# Tuning a nanobody against a cohesin domain-containing protein

The target is a cohesin domain-containing protein from the Microgenomates group, possibly just one domain of it. The site lies mostly on beta strands and mixes exposed backbone with nonpolar and charged side chains.

Target sequence: MKKIILLFAFTLLLFHSFTLNQALAKKKIIRRSGSGVVSTGTRLVIKPRLRSDRRALIVNFSNLGVVSSFSYELNYDSNGIPQGVAGTVTPKGEGNTQRELLFGTCSRNVCRYHTGISGMKFVVTSTLKSGLRVRKTFRVRV

Starting nanobody (VHH): EVQLVESGGGLVQAGGSLRLSCVASGITISDRDLAWYRQPPGNERDWVATIRGSKAYYADSVKGRFTVSRDNAKNTLYLQMNSLEPEDTATYYCWDWDLHIWGQGTLVTVSS

Computed backbone of the complex, before any changes:
Amino acid sequence: MKKIILLFAFTLLLFHSFTLNQALAKKKIIRRSGSGVVSTGTRLVIKPRLRSDRRALIVNFSNLGVVSSFSYELNYDSNGIPQGVAGTVTPKGEGNTQRELLFGTCSRNVCRYHTGISGMKFVVTSTLKSGLRVRKTFRVRV
Amino acid sequence: EVQLVESGGGLVQAGGSLRLSCVASGITISDRDLAWYRQPPGNERDWVATIRGSKAYYADSVKGRFTVSRDNAKNTLYLQMNSLEPEDTATYYCWDWDLHIWGQGTLVTVSS
């Protein structure tokens, strides 16, 4: 049933883009960067929240000056089928950044959302400039 | 120390095939939930396939073309990729669900 809905939306996108046979890619990064944030802590600050329609996880990262890099993983089941996306950030001077992680796929302006979501985990692994590696896990109820 | 090492990537023409390998050390893969992800240039790592017990699961974009399997005797996870398309161009990563451990990745380039 859910795969039928996903295929229907995907088919509509193919009608408008015959020359672009792209694999379904999650195009869900809205990047916001702030300049010069004065850090008072020793760790990357991670603030995940559900988008108002409960179809995405919006994650604000701040205190970026303390890390050389960090990576994130979002994993869940949709009606028993595993789903996931991951990324890596190497800060280039920005003090904060944001990611919007869709529970689904988008192509151009058409999105298909996963349903029956369970077991959602958001995991962030940081490498501090000190060399220390730190992992934080967030369990998200959708 | 636990490691996952991917290999088998390369340059291939559209319509071609490749078999990727992920050799595990420091753990036994036979009962683990393992996955393949791929990172297209300039994008996030997207889920491709998972093996969970004897069951295999696939992203819609690769169903019917890719097959995930494991060889417990060789402690190796495989991804057989057939009917490759330029959109399959990415760095492919092996991943362990419980340990949150990634390999270094292996690059697959599909030319038209």

Every structure and outcome here is a computed prediction, with no assay behind it. Numbering runs sequentially along each chain and follows no antibody scheme.

In the starting model, the binder's framework residues Arg45 and Trp47 form backbone hydrogen bonds with target Ala86 and Gly84. The binder's CDR2 loop meets target Asp77, Ile81 and Pro82, while CDR3 faces target Glu73, Asn75, Lys121 and Arg135. Each candidate is made from and compared with the current lead, initially this starting design.

## 1. Positions 50, 57 and 99

With asparagine in place of Thr50, leucine in place of Tyr57 and isoleucine in place of Leu99, predicted binding is greatly reduced. In the current lead, binder Thr50 and Tyr57 rest against target Pro82, with Tyr57 also covering Ile81, and the backbone of binder Leu99 hydrogen-bonds to target Arg135. The candidate has no reliable docking arrangement, and the loss cannot be assigned to any one change.

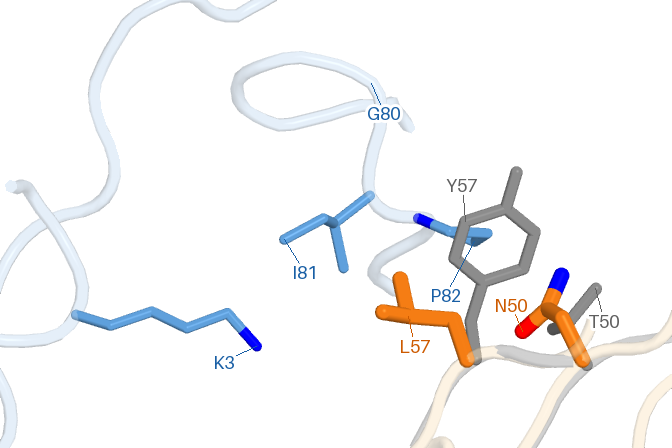
Leucine in place of Tyr57 and asparagine in place of Thr50 are overlaid on the earlier pose near target Ile81 and Pro82, with old side chains gray, new ones orange and target residues blue. Dashes in these pictures mark polar contacts in a single prediction; some don't hold up in repeat predictions, and the text doesn't count them.

## 2. Positions 52, 57 and 99

Tyrosine in place of Arg52, arginine in place of Tyr57 and aspartate in place of Leu99 make a far poorer predicted binder. Binder Arg52, in CDR2, forms a salt bridge with target Asp77 that neutral tyrosine cannot reproduce. That loss may contribute, but the new contacts are too uncertain to read.

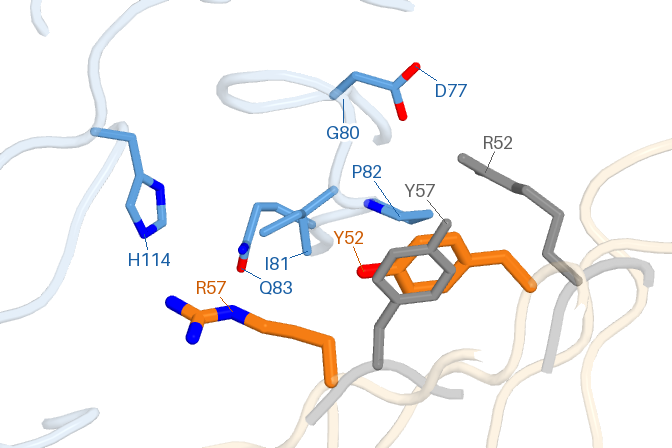
Tyrosine in place of Arg52 and arginine in place of Tyr57 appear with target Asp77, Ile81 and Pro82.

## 3. Position 56

Threonine in place of Ala56 is predicted to diminish binding. Neither side chain at this CDR2 position keeps a consistent contact with the target, so the contacts do not explain the result.

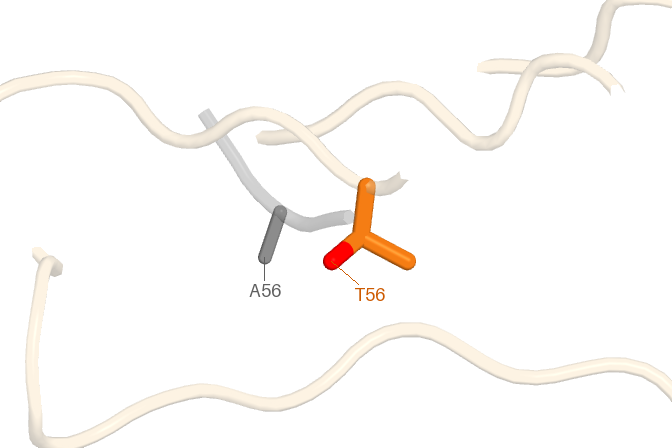
Threonine in place of Ala56 is shown with no target residue close enough to draw.

## 4. Positions 52, 57 and 95

This candidate carries tryptophan in place of Arg52, isoleucine in place of Tyr57 and asparagine in place of Trp95, and predicted binding falls sharply. It gives up the charge facing target Asp77, the ring over Ile81 and Pro82, and the CDR3 indole against target Glu73 and Asn75. No dependable pose emerges, and any of these losses could be responsible.

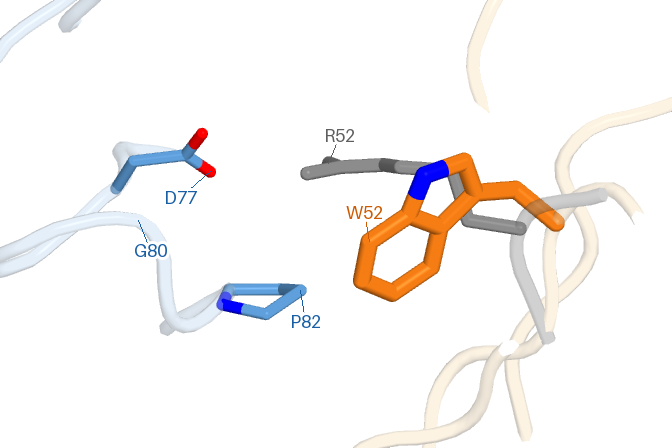
Tryptophan in place of Arg52 is overlaid on the earlier pose beside target Asp77, Gly80 and Pro82.

## 5. Position 50

Methionine in place of Thr50 gives a much poorer predicted binder. The short, branched threonine sits against target Pro82, and this change alone leaves the nanobody's placement uncertain. A plausible reading is that the longer methionine does not fit beside the proline ring.

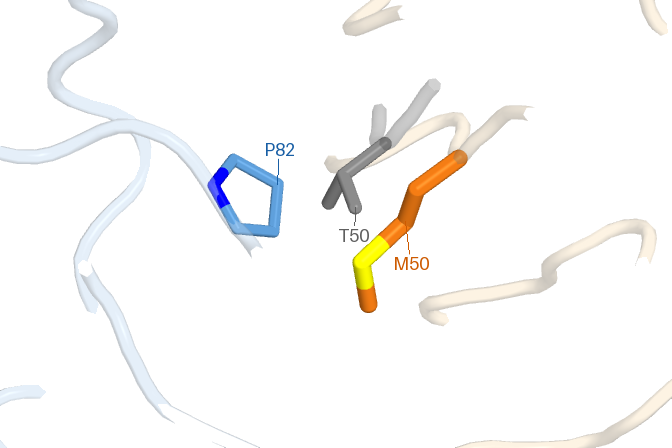
Methionine in place of Thr50 is shown next to target Pro82.

## 6. Position 100

With serine in place of His100, predicted binding is reduced. The CDR3 histidine hydrogen-bonds to target Glu73 and Lys121, whereas serine only grazes them, along with Val123 and Arg135. The pose shifts: binder Trp97 gains a backbone hydrogen bond to target Lys121, and binder Glu44 loses its packing against target Ala86. Serine is probably too short to do the histidine's job.

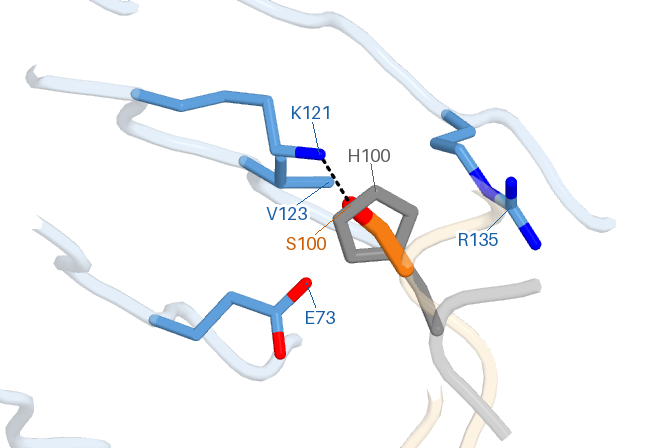
Serine in place of His100 appears among target Glu73, Lys121, Val123 and Arg135.

## 7. Positions 52, 57 and 99

Valine in place of Arg52, phenylalanine in place of Tyr57 and methionine in place of Leu99 are predicted to diminish binding greatly. Phenylalanine keeps a ring that could cover target Ile81 and Pro82, but valine cannot pair with Asp77. The complex is not modelled reliably, so keeping the ring is evidently insufficient in this combination.

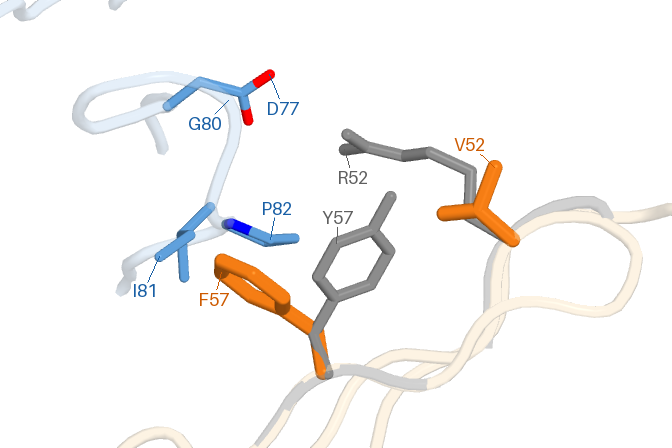
Phenylalanine in place of Tyr57 and valine in place of Arg52 are overlaid on the earlier pose near target Asp77, Ile81 and Pro82.

## 8. Position 57

Lysine in place of Tyr57 makes a far poorer predicted binder. Tyrosine lays a broad face against target Ile81 and Pro82, and with lysine no convincing pose remains. Since this change stands alone, it suggests that a flexible, charged chain is a poor substitute on that nonpolar patch.

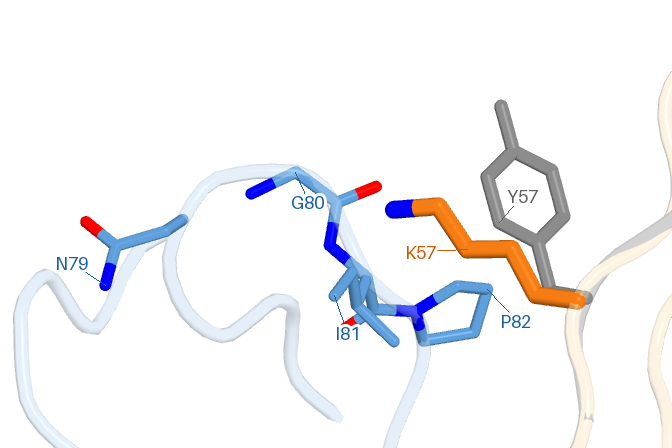
Lysine in place of Tyr57 is overlaid on the earlier pose beside target Gly80, Ile81 and Pro82.

## 9. Positions 32, 52 and 100

With histidine in place of Arg32, lysine in place of Arg52 and serine in place of His100, predicted binding is heavily reduced. Binder Arg32, in CDR1, has no lasting target contact, and lysine keeps the charge facing target Asp77, though with less reach. The serine is already unfavorable alone, but without a trustworthy pose the other contributions stay unclear.

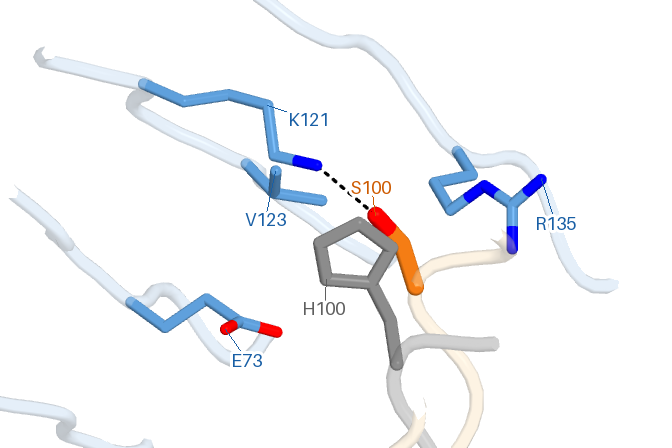
Serine in place of His100 is drawn with target Glu73, Lys121, Val123 and Arg135.

## 10. Positions 52, 57 and 99

Lysine in place of Arg52, proline in place of Tyr57 and valine in place of Leu99 yield a much poorer predicted binder. Proline removes the aromatic cover over target Ile81 and Pro82 and could distort the CDR2 backbone. That is only a possibility, since the changes come together and the docking is unresolved.

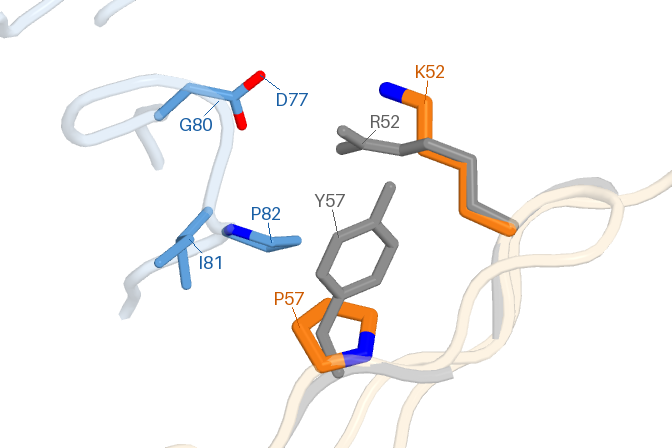
Lysine in place of Arg52 and proline in place of Tyr57 are overlaid on the earlier pose near target Asp77, Ile81 and Pro82.

## 11. Positions 55, 56 and 97

Arginine in place of Lys55, threonine in place of Ala56 and tyrosine in place of Trp97 are predicted to boost binding greatly. This candidate becomes the current lead, and all three changes carry forward.

The contacts offer little explanation. Binder positions 55 and 56 have no stable target contact before or after. In CDR3, Trp97 lies against target Asn75, while tyrosine only brushes Asn75, Pro82 and Lys121. Binder His100 also loses its hydrogen bond to target Lys121. No single change can take the credit, and the threonine is unfavorable by itself in candidate 3.

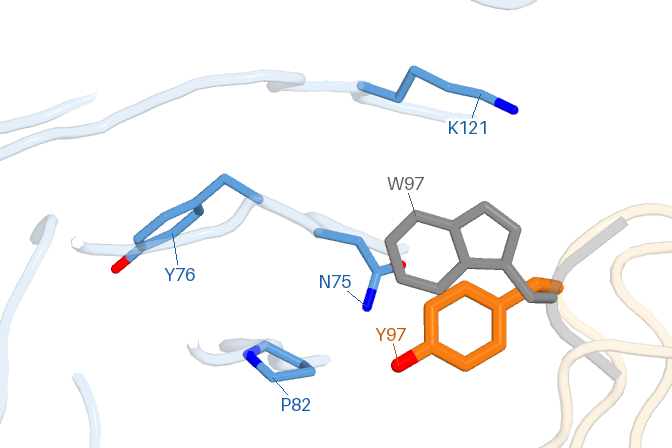
Tyrosine in place of Trp97 appears with target Asn75, Pro82 and Lys121.

## 12. Position 57

With glutamate in place of Tyr57, predicted binding drops steeply. The ring against target Ile81 and Pro82 is gone, and the nanobody can no longer be placed with confidence. Both charges now fare badly here, which points to lost packing more than to the sign of the charge.

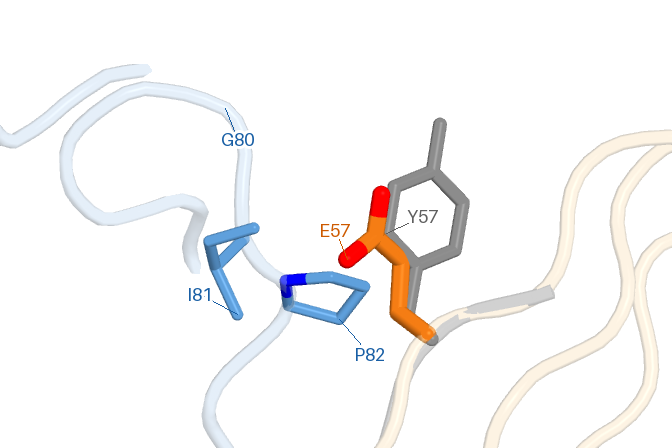
Glutamate in place of Tyr57 is overlaid on the earlier pose beside target Gly80, Ile81 and Pro82.

## 13. Position 57

Glycine in place of Tyr57 gives a far poorer predicted binder. Glycine hardly reaches target Ile81 and Pro82, and the pose moves. Binder Tyr37 slides from target Gly84 and Val85 to Ala86, while binder Glu44 leaves target Ile29 for Thr88 and a salt bridge with Lys27. Because glycine adds no charge, this supports the idea that the tyrosine's bulk helps seat the nanobody.

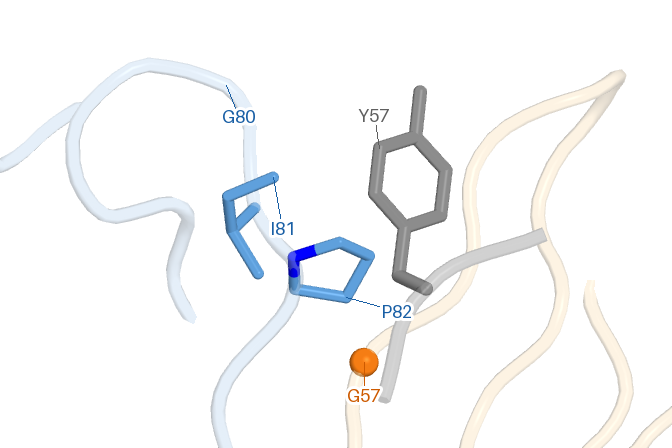
Glycine in place of Tyr57 is shown near target Gly80, Ile81 and Pro82.

## 14. Position 97

With arginine in place of Tyr97, predicted binding is improved, and the change is carried into the current lead. Tyrosine's glancing contacts with target Asn75, Pro82 and Lys121 give way to no persistent contact at all. A longer-range attraction to acidic target residues is conceivable, but direct contacts do not account for the gain.

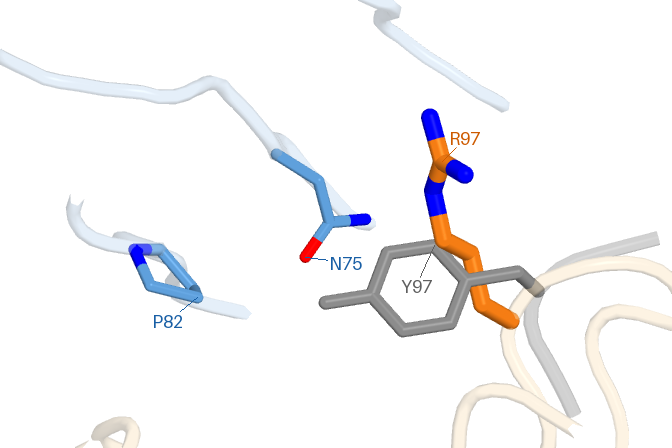
Arginine in place of Tyr97 is drawn with target Asn75 and Pro82.

## 15. Position 100

Glutamate in place of His100 is predicted to diminish binding severely. In the current lead, histidine hydrogen-bonds to target Glu73 and nestles against it, Val123 and Arg135. Glutamate instead forms salt bridges with target Lys121 and Arg135, plus a backbone hydrogen bond to Arg135. Meanwhile, binder Trp95 loses its packing against target Glu73, as does binder Ser61 against target Ala23. The new bridges apparently cannot repay the lost fit and the cost of an acid near Glu73.

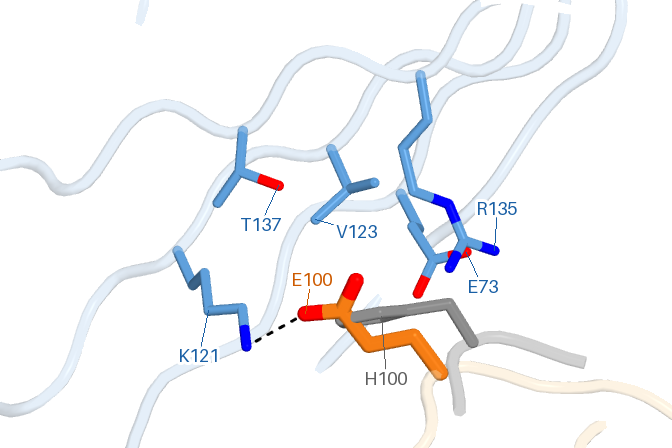
Glutamate in place of His100 appears among target Glu73, Lys121, Val123 and Arg135.

## 16. Position 95

Lysine in place of Trp95 makes a much poorer predicted binder. Tryptophan donates a hydrogen bond to target Glu73 while its ring covers Glu73 and Asn75. Lysine offers only a salt bridge to Glu73, and binder Ser61 loses contact with target Ala23. The ion pair probably cannot offset losing the ring and stripping water from a charged group.

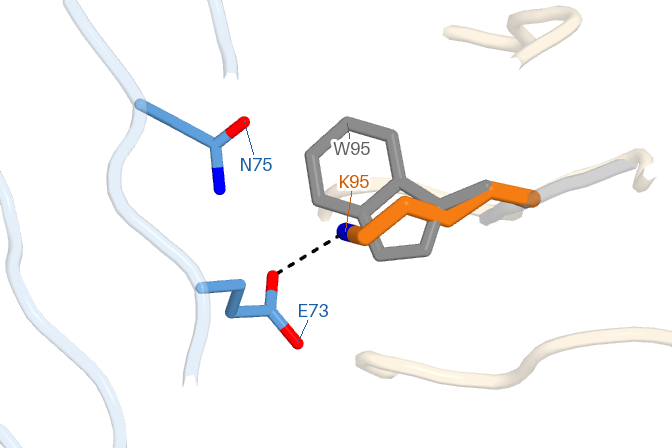
Lysine in place of Trp95 is shown beside target Glu73 and Asn75.

## 17. Positions 57, 95 and 100

With leucine in place of Tyr57, tyrosine in place of Trp95 and glycine in place of His100, predicted binding is greatly reduced. These changes alter the cover over target Ile81 and Pro82 as well as the CDR3 partners of target Glu73. No credible pose results, and their effects cannot be separated.

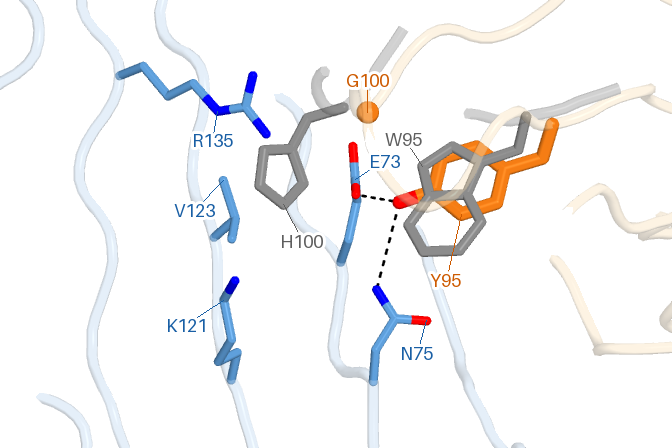
Tyrosine in place of Trp95 and glycine in place of His100 appear with target Glu73, Asn75, Lys121, Val123 and Arg135.

## 18. Position 95

Valine in place of Trp95 gives a poorer predicted binder. Valine keeps none of tryptophan's contacts with target Glu73 and Asn75, although binder Arg97 now leans on Asn75. That compensation, or the absence of a charge to bury, may explain why the loss is milder than with lysine.

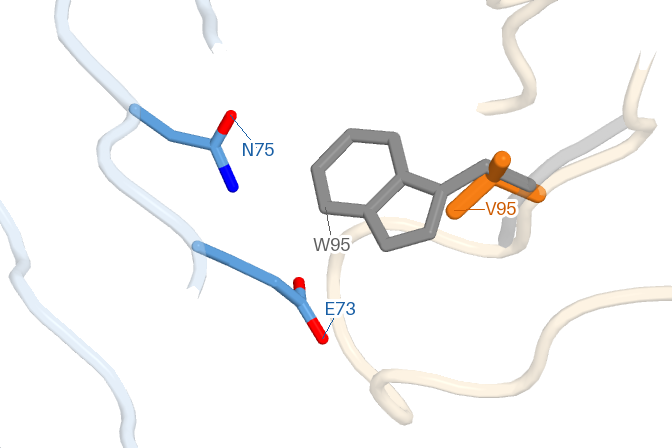
Valine in place of Trp95 is shown beside target Glu73 and Asn75.

## What this target wants from a binder

The best design overall is candidate 14, a far better predicted binder than the start, with a confidently modelled interface. It carries arginine in place of Lys55, threonine in place of Ala56 and arginine in place of Trp97.

Final sequence: EVQLVESGGGLVQAGGSLRLSCVASGITISDRDLAWYRQPPGNERDWVATIRGSRTYYADSVKGRFTVSRDNAKNTLYLQMNSLEPEDTATYYCWDRDLHIWGQGTLVTVSS

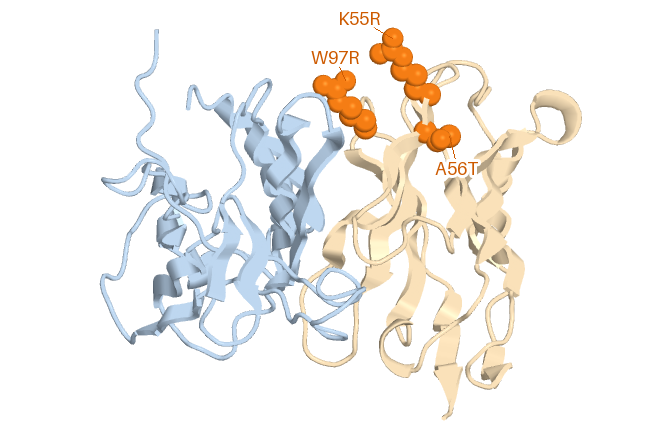
The whole final complex shows the target in pale blue and the binder in pale orange, with side chains that differ from the start as orange spheres.

Much of the modelled interface comes from the binder's framework. Arg45 and Trp47 pair with the target backbone at Ala86 and Gly84, while Tyr37 and Trp102 hydrogen-bond to target Asn75 and Glu73, respectively. No candidate varies these positions, so their preferences are untested.

In CDR2, the predictions favor a compact threonine at binder position 50 and a broad tyrosine ring at 57, fitted to the target's Ile81 and Pro82 patch. Arginine at 52, opposite target Asp77, also looks worth keeping, though it is never changed alone. In CDR3, they favor tryptophan at 95 and histidine at 100, rings that both pack against target Glu73 and hydrogen-bond to it. The room for predicted gains lies at positions with little direct contact: arginine is preferred over tyrosine at 97, while the separate roles of Arg55 and Thr56 remain unknown.

The predictions argue against a long side chain at 50, and against shrinking the rings at 57, 95 and 100 or trading them for charged chains, even when the trade creates a salt bridge.